# Shaping a minibinder against a Vibrio DUF120 protein

A tryptophan on a loop is our landmark. It offers a broad aromatic face to any partner, in a site that also includes several prolines, a methionine, the edge of a β-strand and a short helical stretch. This site belongs to our target, a DUF120 domain-containing protein from Vibrio, and we approach it with a minibinder of 63 residues.

The target sequence, which may be one domain of the protein: MEISGTVSSRTNGRRGAIDAPSESQILELNPSRKSKILSCTNWVEVAEGTLNLKVLERDFEQLTAPMAIFIEKGIDVVYPTGWSHIPKMREEYWYFKATLNNEAVLVRRAKIPHSKSLIEVFAENKLRDKLVLKDNDLILLTF

The starting binder: MRRVRVRIEMRAAGRVYTLSRRTRERDAPLTVLEIANRLLADVERAGDADGPMSAVVEVTPEN

Predicted complex (target, then binder):
Amino acid sequence: MEISGTVSSRTNGRRGAIDAPSESQILELNPSRKSKILSCTNWVEVAEGTLNLKVLERDFEQLTAPMAIFIEKGIDVVYPTGWSHIPKMREEYWYFKATLNNEAVLVRRAKIPHSKSLIEVFAENKLRDKLVLKDNDLILLTF
Amino acid sequence: MRRVRVRIEMRAAGRVYTLSRRTRERDAPLTVLEIANRLLADVERAGDADGPMSAVVEVTPEN
Repeated sequence: MEISGTVSSRTNGRRGAIDAPSESQILELNPSRKSKILSCTNWVEVAEGTLNLKVLERDFEQLTAPMAIFIEKGIDVVYPTGWSHIPKMREEYWYFKATLNNEAVLVRRAKIPHSKSLIEVFAENKLRDKLVLKDNDLILLTF
Repeated sequence: MRRVRVRIEMRAAGRVYTLSRRTRERDAPLTVLEIANRLLADVERAGDADGPMSAVVEVTPEN
């Protein structure tokens, strides 16, 4: 199965950057996630940050739970009164093995996505630098 | 600078996992994620992550 997409920049609000951890910080604070990624891939390390790809909704929907190499279960959380800005804890995520320009990667989507046009790609090395990727570059994922 | 205590009680497979930490008020969101992920690691190590999981998060002033 193949999915094409375009490289997309993630833009965080600058005022939210201190209150919201980066993907790198999330991985260091979630040793179970990092351990699963490393064991599934035999990578030495997980690159800082993810590559975001814009895809067609029908292509996004081809990524189904039975295809996932592993699934992170979500947590039902009761948040404290008066603290409406506590970030959401783990949602359920599905991870898929794929190839991007001969690079082994993991693709992540949420079970209940905020957007059906965006997927995230994990790699051992930072893909933007290694593959000299720019926003709107067309790429192909092979599953 | 105000300080708070962040406490999380996580339940999985009939077991209760608890951890708390003091932090600066503005660091509470990061501390919540840090504690939650440490408790999740314990849940997964015990083999308890295959079923429903829930948590209660408390953030209370110190002093």

Every structure and binding outcome here is a computational estimate, and none has been measured.

In the starting model, the binder's third strand pairs with target Asp76 and Val78 through backbone hydrogen bonds. The binder's helix runs from our landmark, target Trp83, past target Met89 to target Leu29 and Ser32. Each round makes one or more replacements in the current lead, the best design so far, and we carry them forward only if the prediction improves.

## The helix and the paired strand

We begin on the helix with p.Arg38Leu. This variant's predicted binding parallels that of the starting design. Neither arginine nor leucine makes a lasting contact with the target, so the interface seems to have little at stake here, and arginine stays.

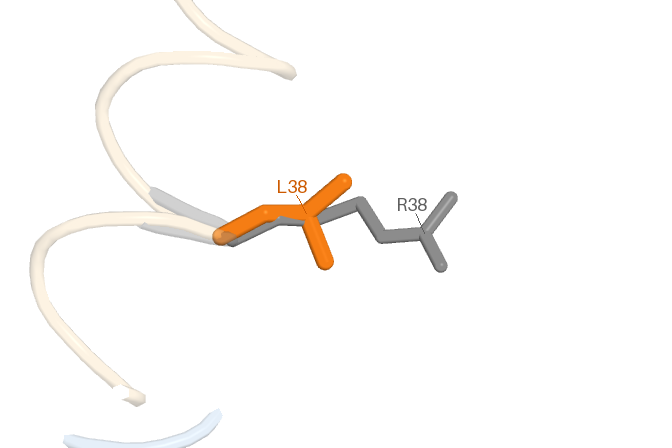
The p.Arg38Leu replacement, with the old side chain gray and the new one orange; target residues, blue in the close-ups, are too distant to appear here. Each close-up shows one of several predicted models, with close polar atoms joined by dashes; the discussion ignores those that don't recur across predictions.

Next comes p.Val57Ala, and the modelled interface is plausibly less stable. Binder Val57 hydrogen-bonds to the backbone of target Val78 and rests against target Pro80. The variant cannot be placed reliably, but alanine can make the same backbone bond, so the likelier loss is valine's packing or its preference for strands.

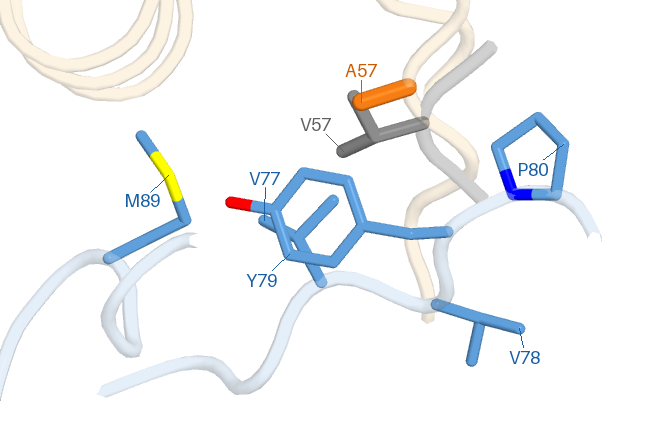
The p.Val57Ala replacement beside target Val78, Tyr79 and Pro80.

Carrying p.Asn37Leu, the binder is predicted to be far weaker than the current lead. Binder Asn37 touches target Leu29 and Asn30 and hydrogen-bonds to the backbone of that leucine. The variant finds no convincing position. Its new side chain is similar in size but nonpolar, and presumably gives up the bond without compensation.

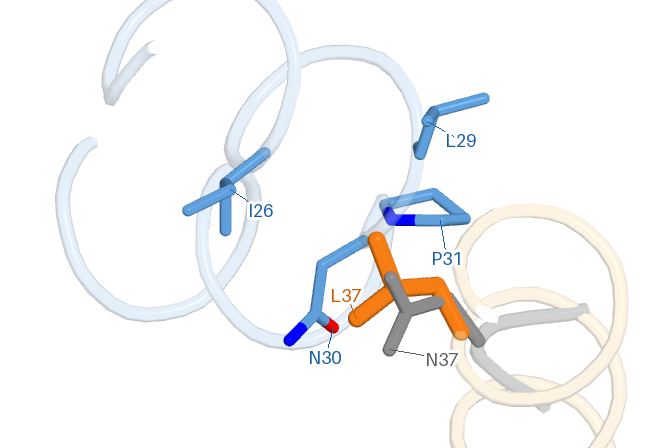
The p.Asn37Leu variant laid onto the earlier pose, near target Ile26, Leu29 and Asn30.

Now p.Leu40Glu with p.Ala55Leu: predicted binding deteriorates. Binder Leu40 lies against target Ile75 and Arg90, while binder Ala55 pairs with the target strand. With no trustworthy arrangement for the variant, we can suspect a charge beside the isoleucine or crowding at the strand, but cannot separate them.

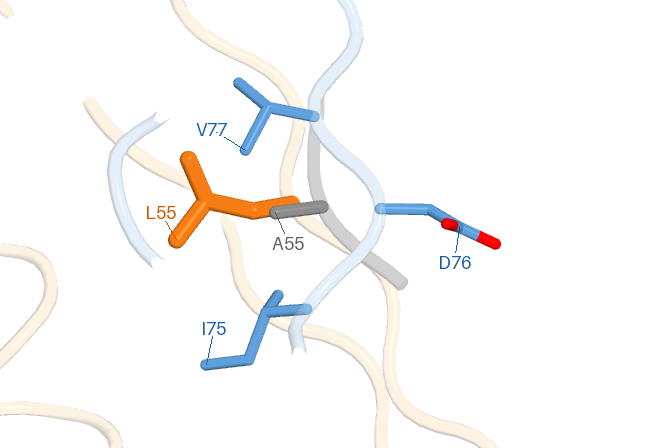
The p.Ala55Leu replacement beside target Ile75, Asp76 and Val77.

Round five combines p.Leu33Ser, p.Ala36Phe and p.Val59Tyr, and its computed binding roughly matches the current lead's. Serine gives up leucine's contact with target Pro21 and only grazes target Leu29. Phenylalanine reaches target Ile75, Val77 and Arg90 in place of Met89, and tyrosine keeps valine's partners, target Pro80 and Trp83. Gains and losses may cancel, and we keep none of these replacements.

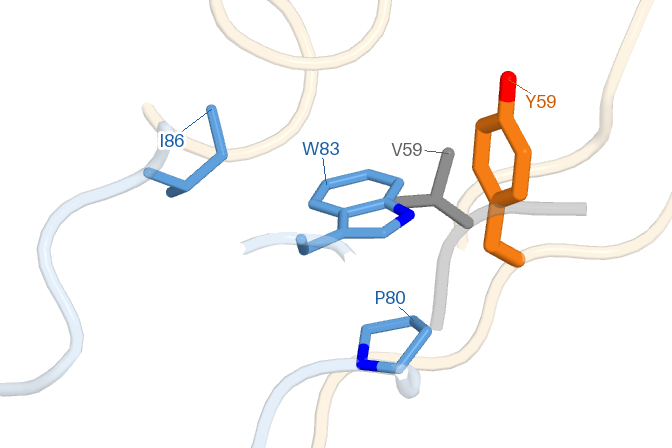
The p.Val59Tyr replacement with target Pro80, Trp83 and Ile86.

After p.Ala55Arg alone, the interface is predicted to be far less stable, and no clear binding mode emerges. Binder Ala55 makes backbone hydrogen bonds to target Asp76 and Val78, which require the strands to lie close. A bulky side chain may obstruct that approach, a reading that also fits the earlier leucine.

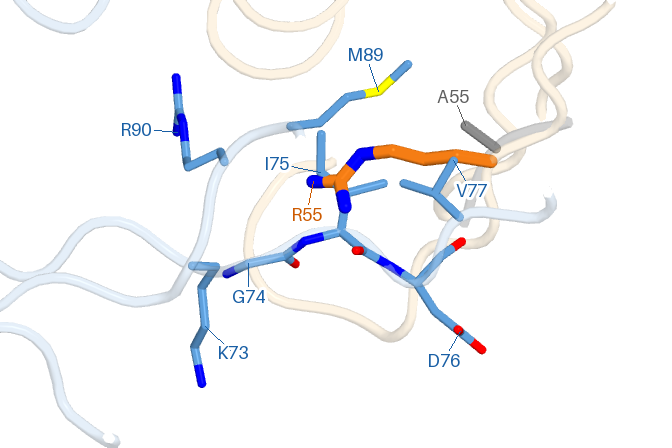
The p.Ala55Arg variant laid onto the earlier pose, among target Ile75, Asp76, Val77, Met89 and Arg90.

## Around the target's methionine and prolines

Carrying p.Ile8Lys, p.Leu30Phe and p.Glu34Asn, the binder is expected to be far weaker. In the current lead, binder Ile8 touches target Met89, binder Leu30 skims target Pro21 and Leu29, and binder Glu34 leans on that same leucine. Putting lysine's charge against a methionine could be costly, but the variant's placement is uncertain and any of the three may contribute.

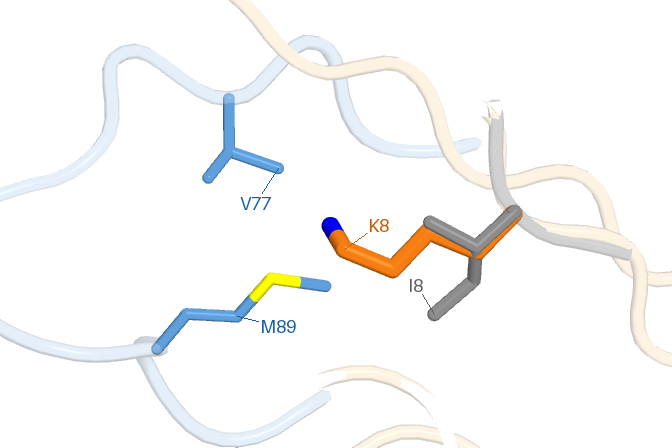
The p.Ile8Lys replacement, laid onto the earlier pose, near target Val77 and Met89.

Then p.Arg24Pro, p.Pro29Ile and p.Leu30Arg: computed binding deteriorates sharply, leaving no dependable complex to inspect. Binder Arg24 has no steady partner on the target, binder Pro29 meets target Pro87, and binder Leu30 is marginal. Proline lacks a backbone amide hydrogen and could disrupt the binder's second strand, so the trouble may lie in the fold itself.

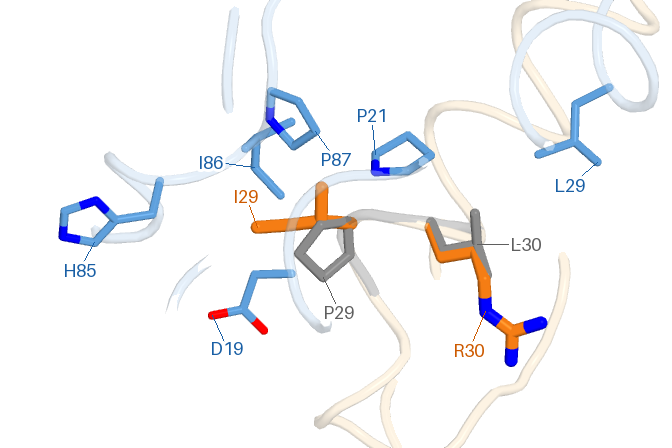
The p.Pro29Ile and p.Leu30Arg replacements, laid onto the earlier pose, near target Asp19, Pro21 and Pro87.

## The strand edge and the middle of the helix

Round nine makes p.Ser54Arg, and this variant's predicted binding outperforms the current lead's. Serine simply touches target Asp76, whereas arginine keeps that contact and adds a salt bridge. Binder Pro29 also gains contact with target Trp83. Pairing opposite charges plausibly reinforces the joined strands, and we carry Arg54 forward.

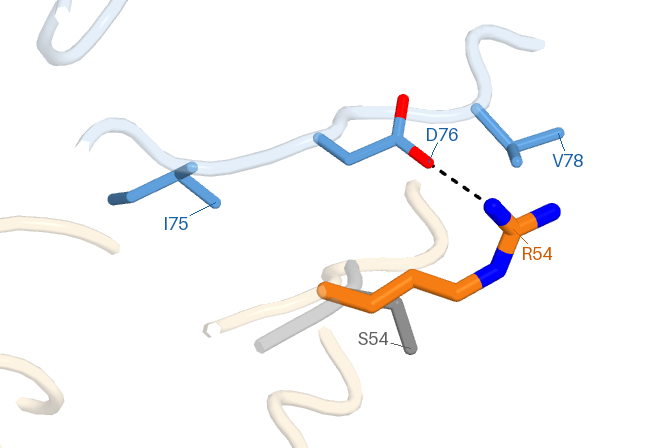
The p.Ser54Arg replacement with target Ile75, Asp76 and Val78.

After p.Ala36Leu and p.Asn37Tyr, the modelled interface is plausibly more stable. Binder position 36 shifts its contact from target Met89 to Val77. Tyrosine loses asparagine's hydrogen bond but reaches target Ile26 as well as Leu29 and Asn30. The larger side chains may fill the interface well enough to repay that loss. We cannot divide the credit, and both join the current lead.

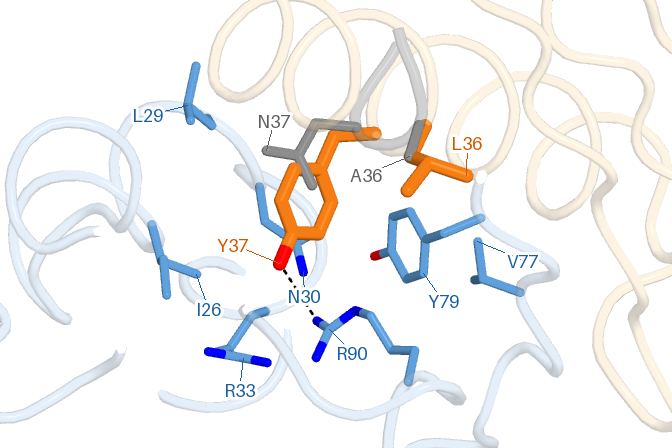
The p.Ala36Leu and p.Asn37Tyr replacements among target Ile26, Leu29, Asn30 and Val77.

Carrying p.Tyr37Leu and p.Val57Tyr, the binder is predicted to be far weaker, with no settled position on the target. One replacement removes the ring lying against target Ile26, Leu29 and Asn30. The other puts a large ring where valine fits against target Tyr79 and Pro80. Leucine at binder position 37 has already fared badly alone, so crowding at 57 is only a possibility.

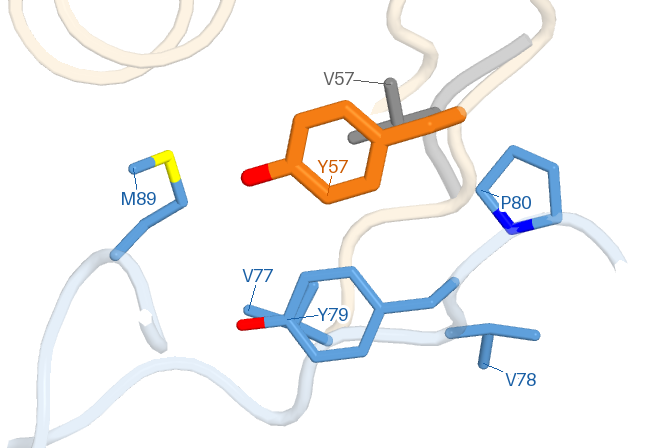
The p.Val57Tyr replacement beside target Val78, Tyr79 and Pro80.

Now p.Tyr37Asn, p.Glu44Asp and p.Met53Ile: predicted binding falls steeply. Besides removing the tyrosine, this round shortens binder Glu44, which currently bonds to target Ser32 and Lys36. It also reshapes binder Met53, which lies along target Lys73 and Ile75. All three side chains lose reach, which may matter, though the model is too uncertain to show which contacts fail.

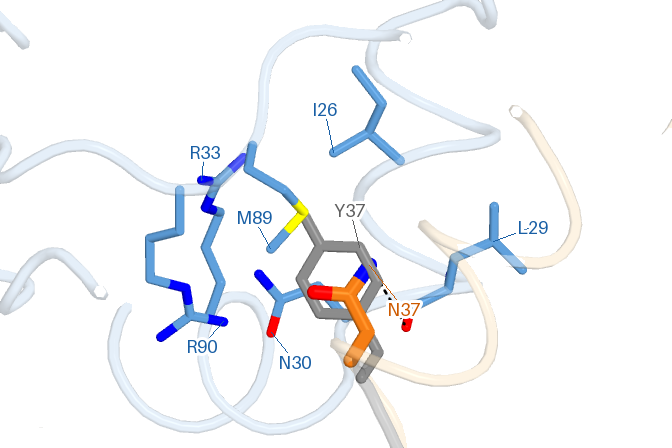
The p.Tyr37Asn replacement near target Ile26, Leu29, Asn30 and Met89.

Round thirteen pairs p.Glu44Arg with p.Val59Ala, and its computed binding underperforms the current lead's. Arginine hydrogen-bonds to target Asn30 and Ser32 but forfeits the salt bridge to target Lys36. Alanine still touches target Trp83 but no longer Pro80, and binder Pro29 slips off the tryptophan. Either the charge reversal or the thinner packing could be responsible.

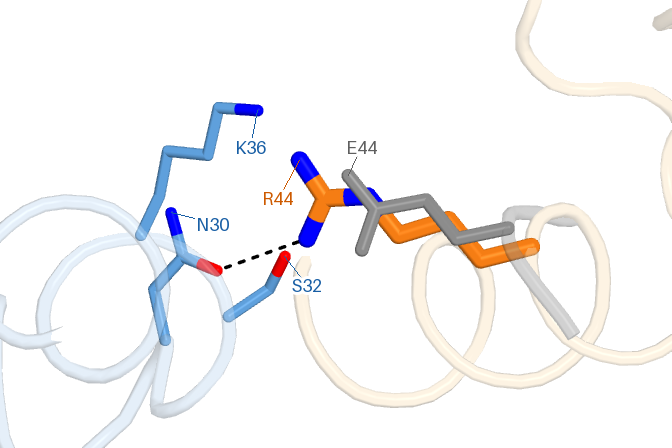
The p.Glu44Arg replacement with target Asn30, Ser32 and Lys36.

## The nonpolar face of the helix

After p.Leu33Phe, the modelled interface is plausibly as stable as before. Leucine touches target Pro21, and phenylalanine extends that to target Ala20 and Met89. The contacts do not explain why the wider coverage brings no clear gain, and the current lead keeps its leucine.

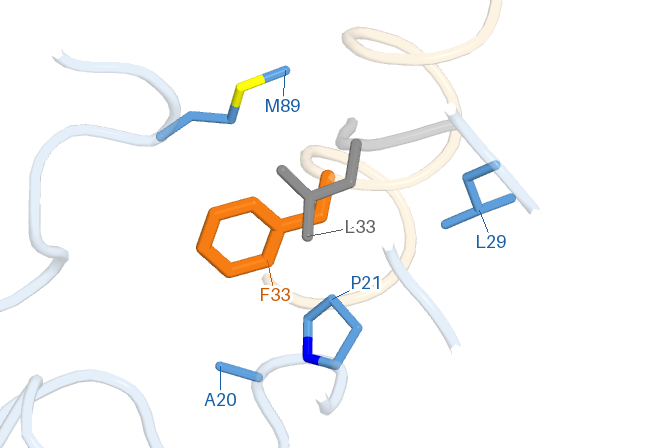
The p.Leu33Phe replacement among target Ala20, Pro21 and Met89.

Carrying p.Leu36Ile and p.Val56Thr, the design is expected to bind much as the current lead does. Isoleucine retains contact with target Val77 and adds Met89, while threonine, like valine, only brushes target Val78. Both replacements roughly preserve size, which may be why they are tolerated. Neither is kept.

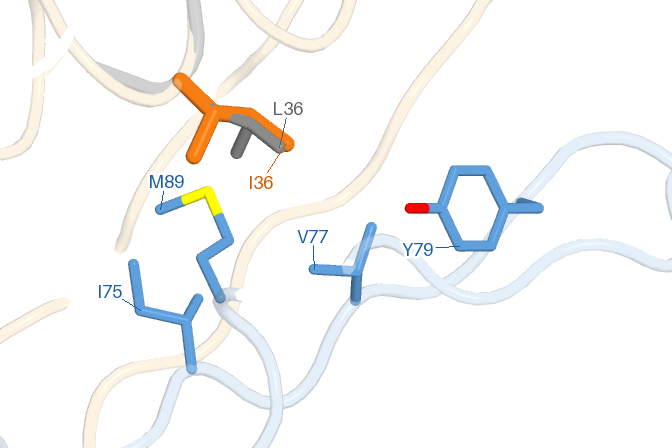
The p.Leu36Ile replacement with target Ile75, Val77 and Met89.

Next, p.Leu30Arg, p.Val32Ala and p.Leu33Phe: predicted binding improves greatly. Where binder Leu30 has no steady contact, arginine lies against target Pro21 and hydrogen-bonds to target Gln25. Alanine keeps contact with target Trp83 and adds Met89, and phenylalanine again covers target Ala20, Pro21 and Met89. Further along, binder Tyr37 gains a hydrogen bond to the backbone of target Met89.

All three replacements go forward. Since phenylalanine alone makes little difference, the gain presumably needs one or both of its companions. Notice, too, that the same arginine appears in the poor result of round eight, so a losing combination need not condemn each member.

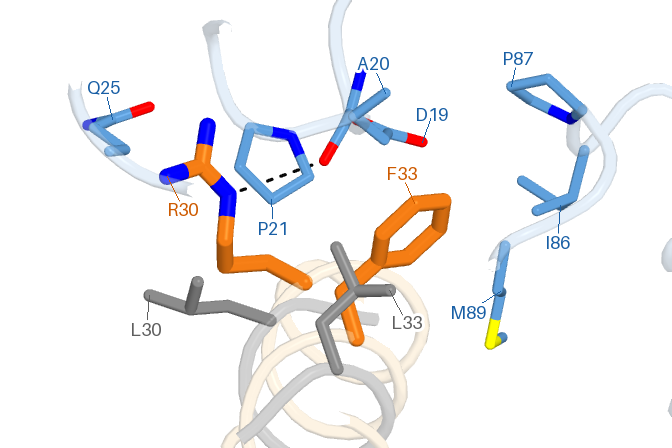
The p.Leu30Arg and p.Leu33Phe replacements with target Ala20, Pro21, Gln25 and Met89.

With p.Phe33His and p.Val57Ala, predicted binding falls far short of the current lead's. The more polar histidine keeps target Pro21 and Met89 but loses Ala20, and binder Arg30 leaves target Pro21. Alanine preserves the backbone bond to target Val78 but loses valine's contact with target Trp83. Reduced nonpolar packing is a reasonable explanation, consistent with round two, although histidine's share is unknown.

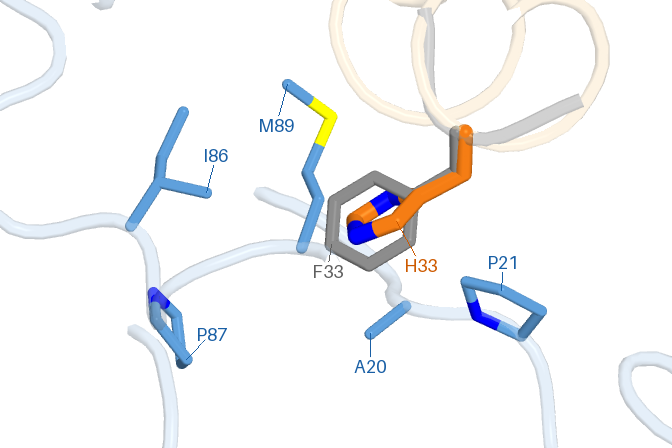
The p.Phe33His replacement beside target Ala20, Pro21 and Met89.

## The polar rim

After p.Ala41Glu, the modelled interface is plausibly more stable. Alanine makes no consistent contact, whereas glutamate reaches target Asn30 and Pro31 and hydrogen-bonds to target Asn30 and Ser32, including the serine's backbone. A carboxylate seems well suited to this cluster of hydrogen-bond donors. Binder Glu44 also gains a bond to target Asn30, and binder Arg38 now touches target Leu29. We keep the glutamate.

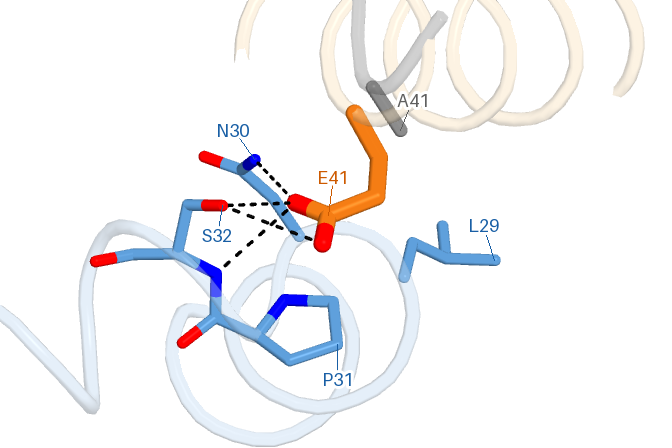
The p.Ala41Glu replacement with target Leu29, Asn30, Pro31 and Ser32.

## The whole interface

The best design carries p.Leu30Arg, p.Val32Ala, p.Leu33Phe, p.Ala36Leu, p.Asn37Tyr, p.Ala41Glu and p.Ser54Arg. Its predicted binding is far better than the starting design's, and its interface is modelled with confidence.

Its sequence: MRRVRVRIEMRAAGRVYTLSRRTRERDAPRTAFEILYRLLEDVERAGDADGPMRAVVEVTPEN

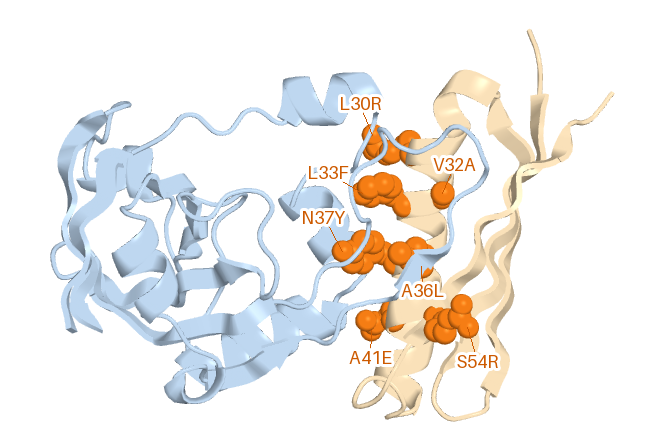
The final complex, with the target pale blue, the binder pale orange and the side chains that differ from the start as orange spheres.

So what does this target want? The predictions favor a binder strand paired with target Asp76 and Val78. Along it, they prefer a small alanine at position 55, valine at 57 against target Pro80 and Trp83, and arginine at 54 to meet the aspartate's charge. Binder Met53 and Val59 supply nonpolar contacts at either end.

On the helix, they favor a nonpolar face over target Pro21, Ile75, Trp83 and Met89, formed by binder Pro29, Ala32, Phe33, Leu36 and Leu40, with Tyr37 adding both a ring and a hydrogen bond. Much of that evidence comes from combined replacements. At the edges, long polar side chains are preferred: binder Arg30 toward target Gln25, and binder Glu41 and Glu44 toward target Asn30 and Ser32.

The predictions argue most directly against arginine at binder position 55, leucine at 37 and alanine at 57. More tentatively, they discourage charges at the nonpolar positions 8 and 40, proline within a binder strand, and shortening or reversing the charged side chain at 44.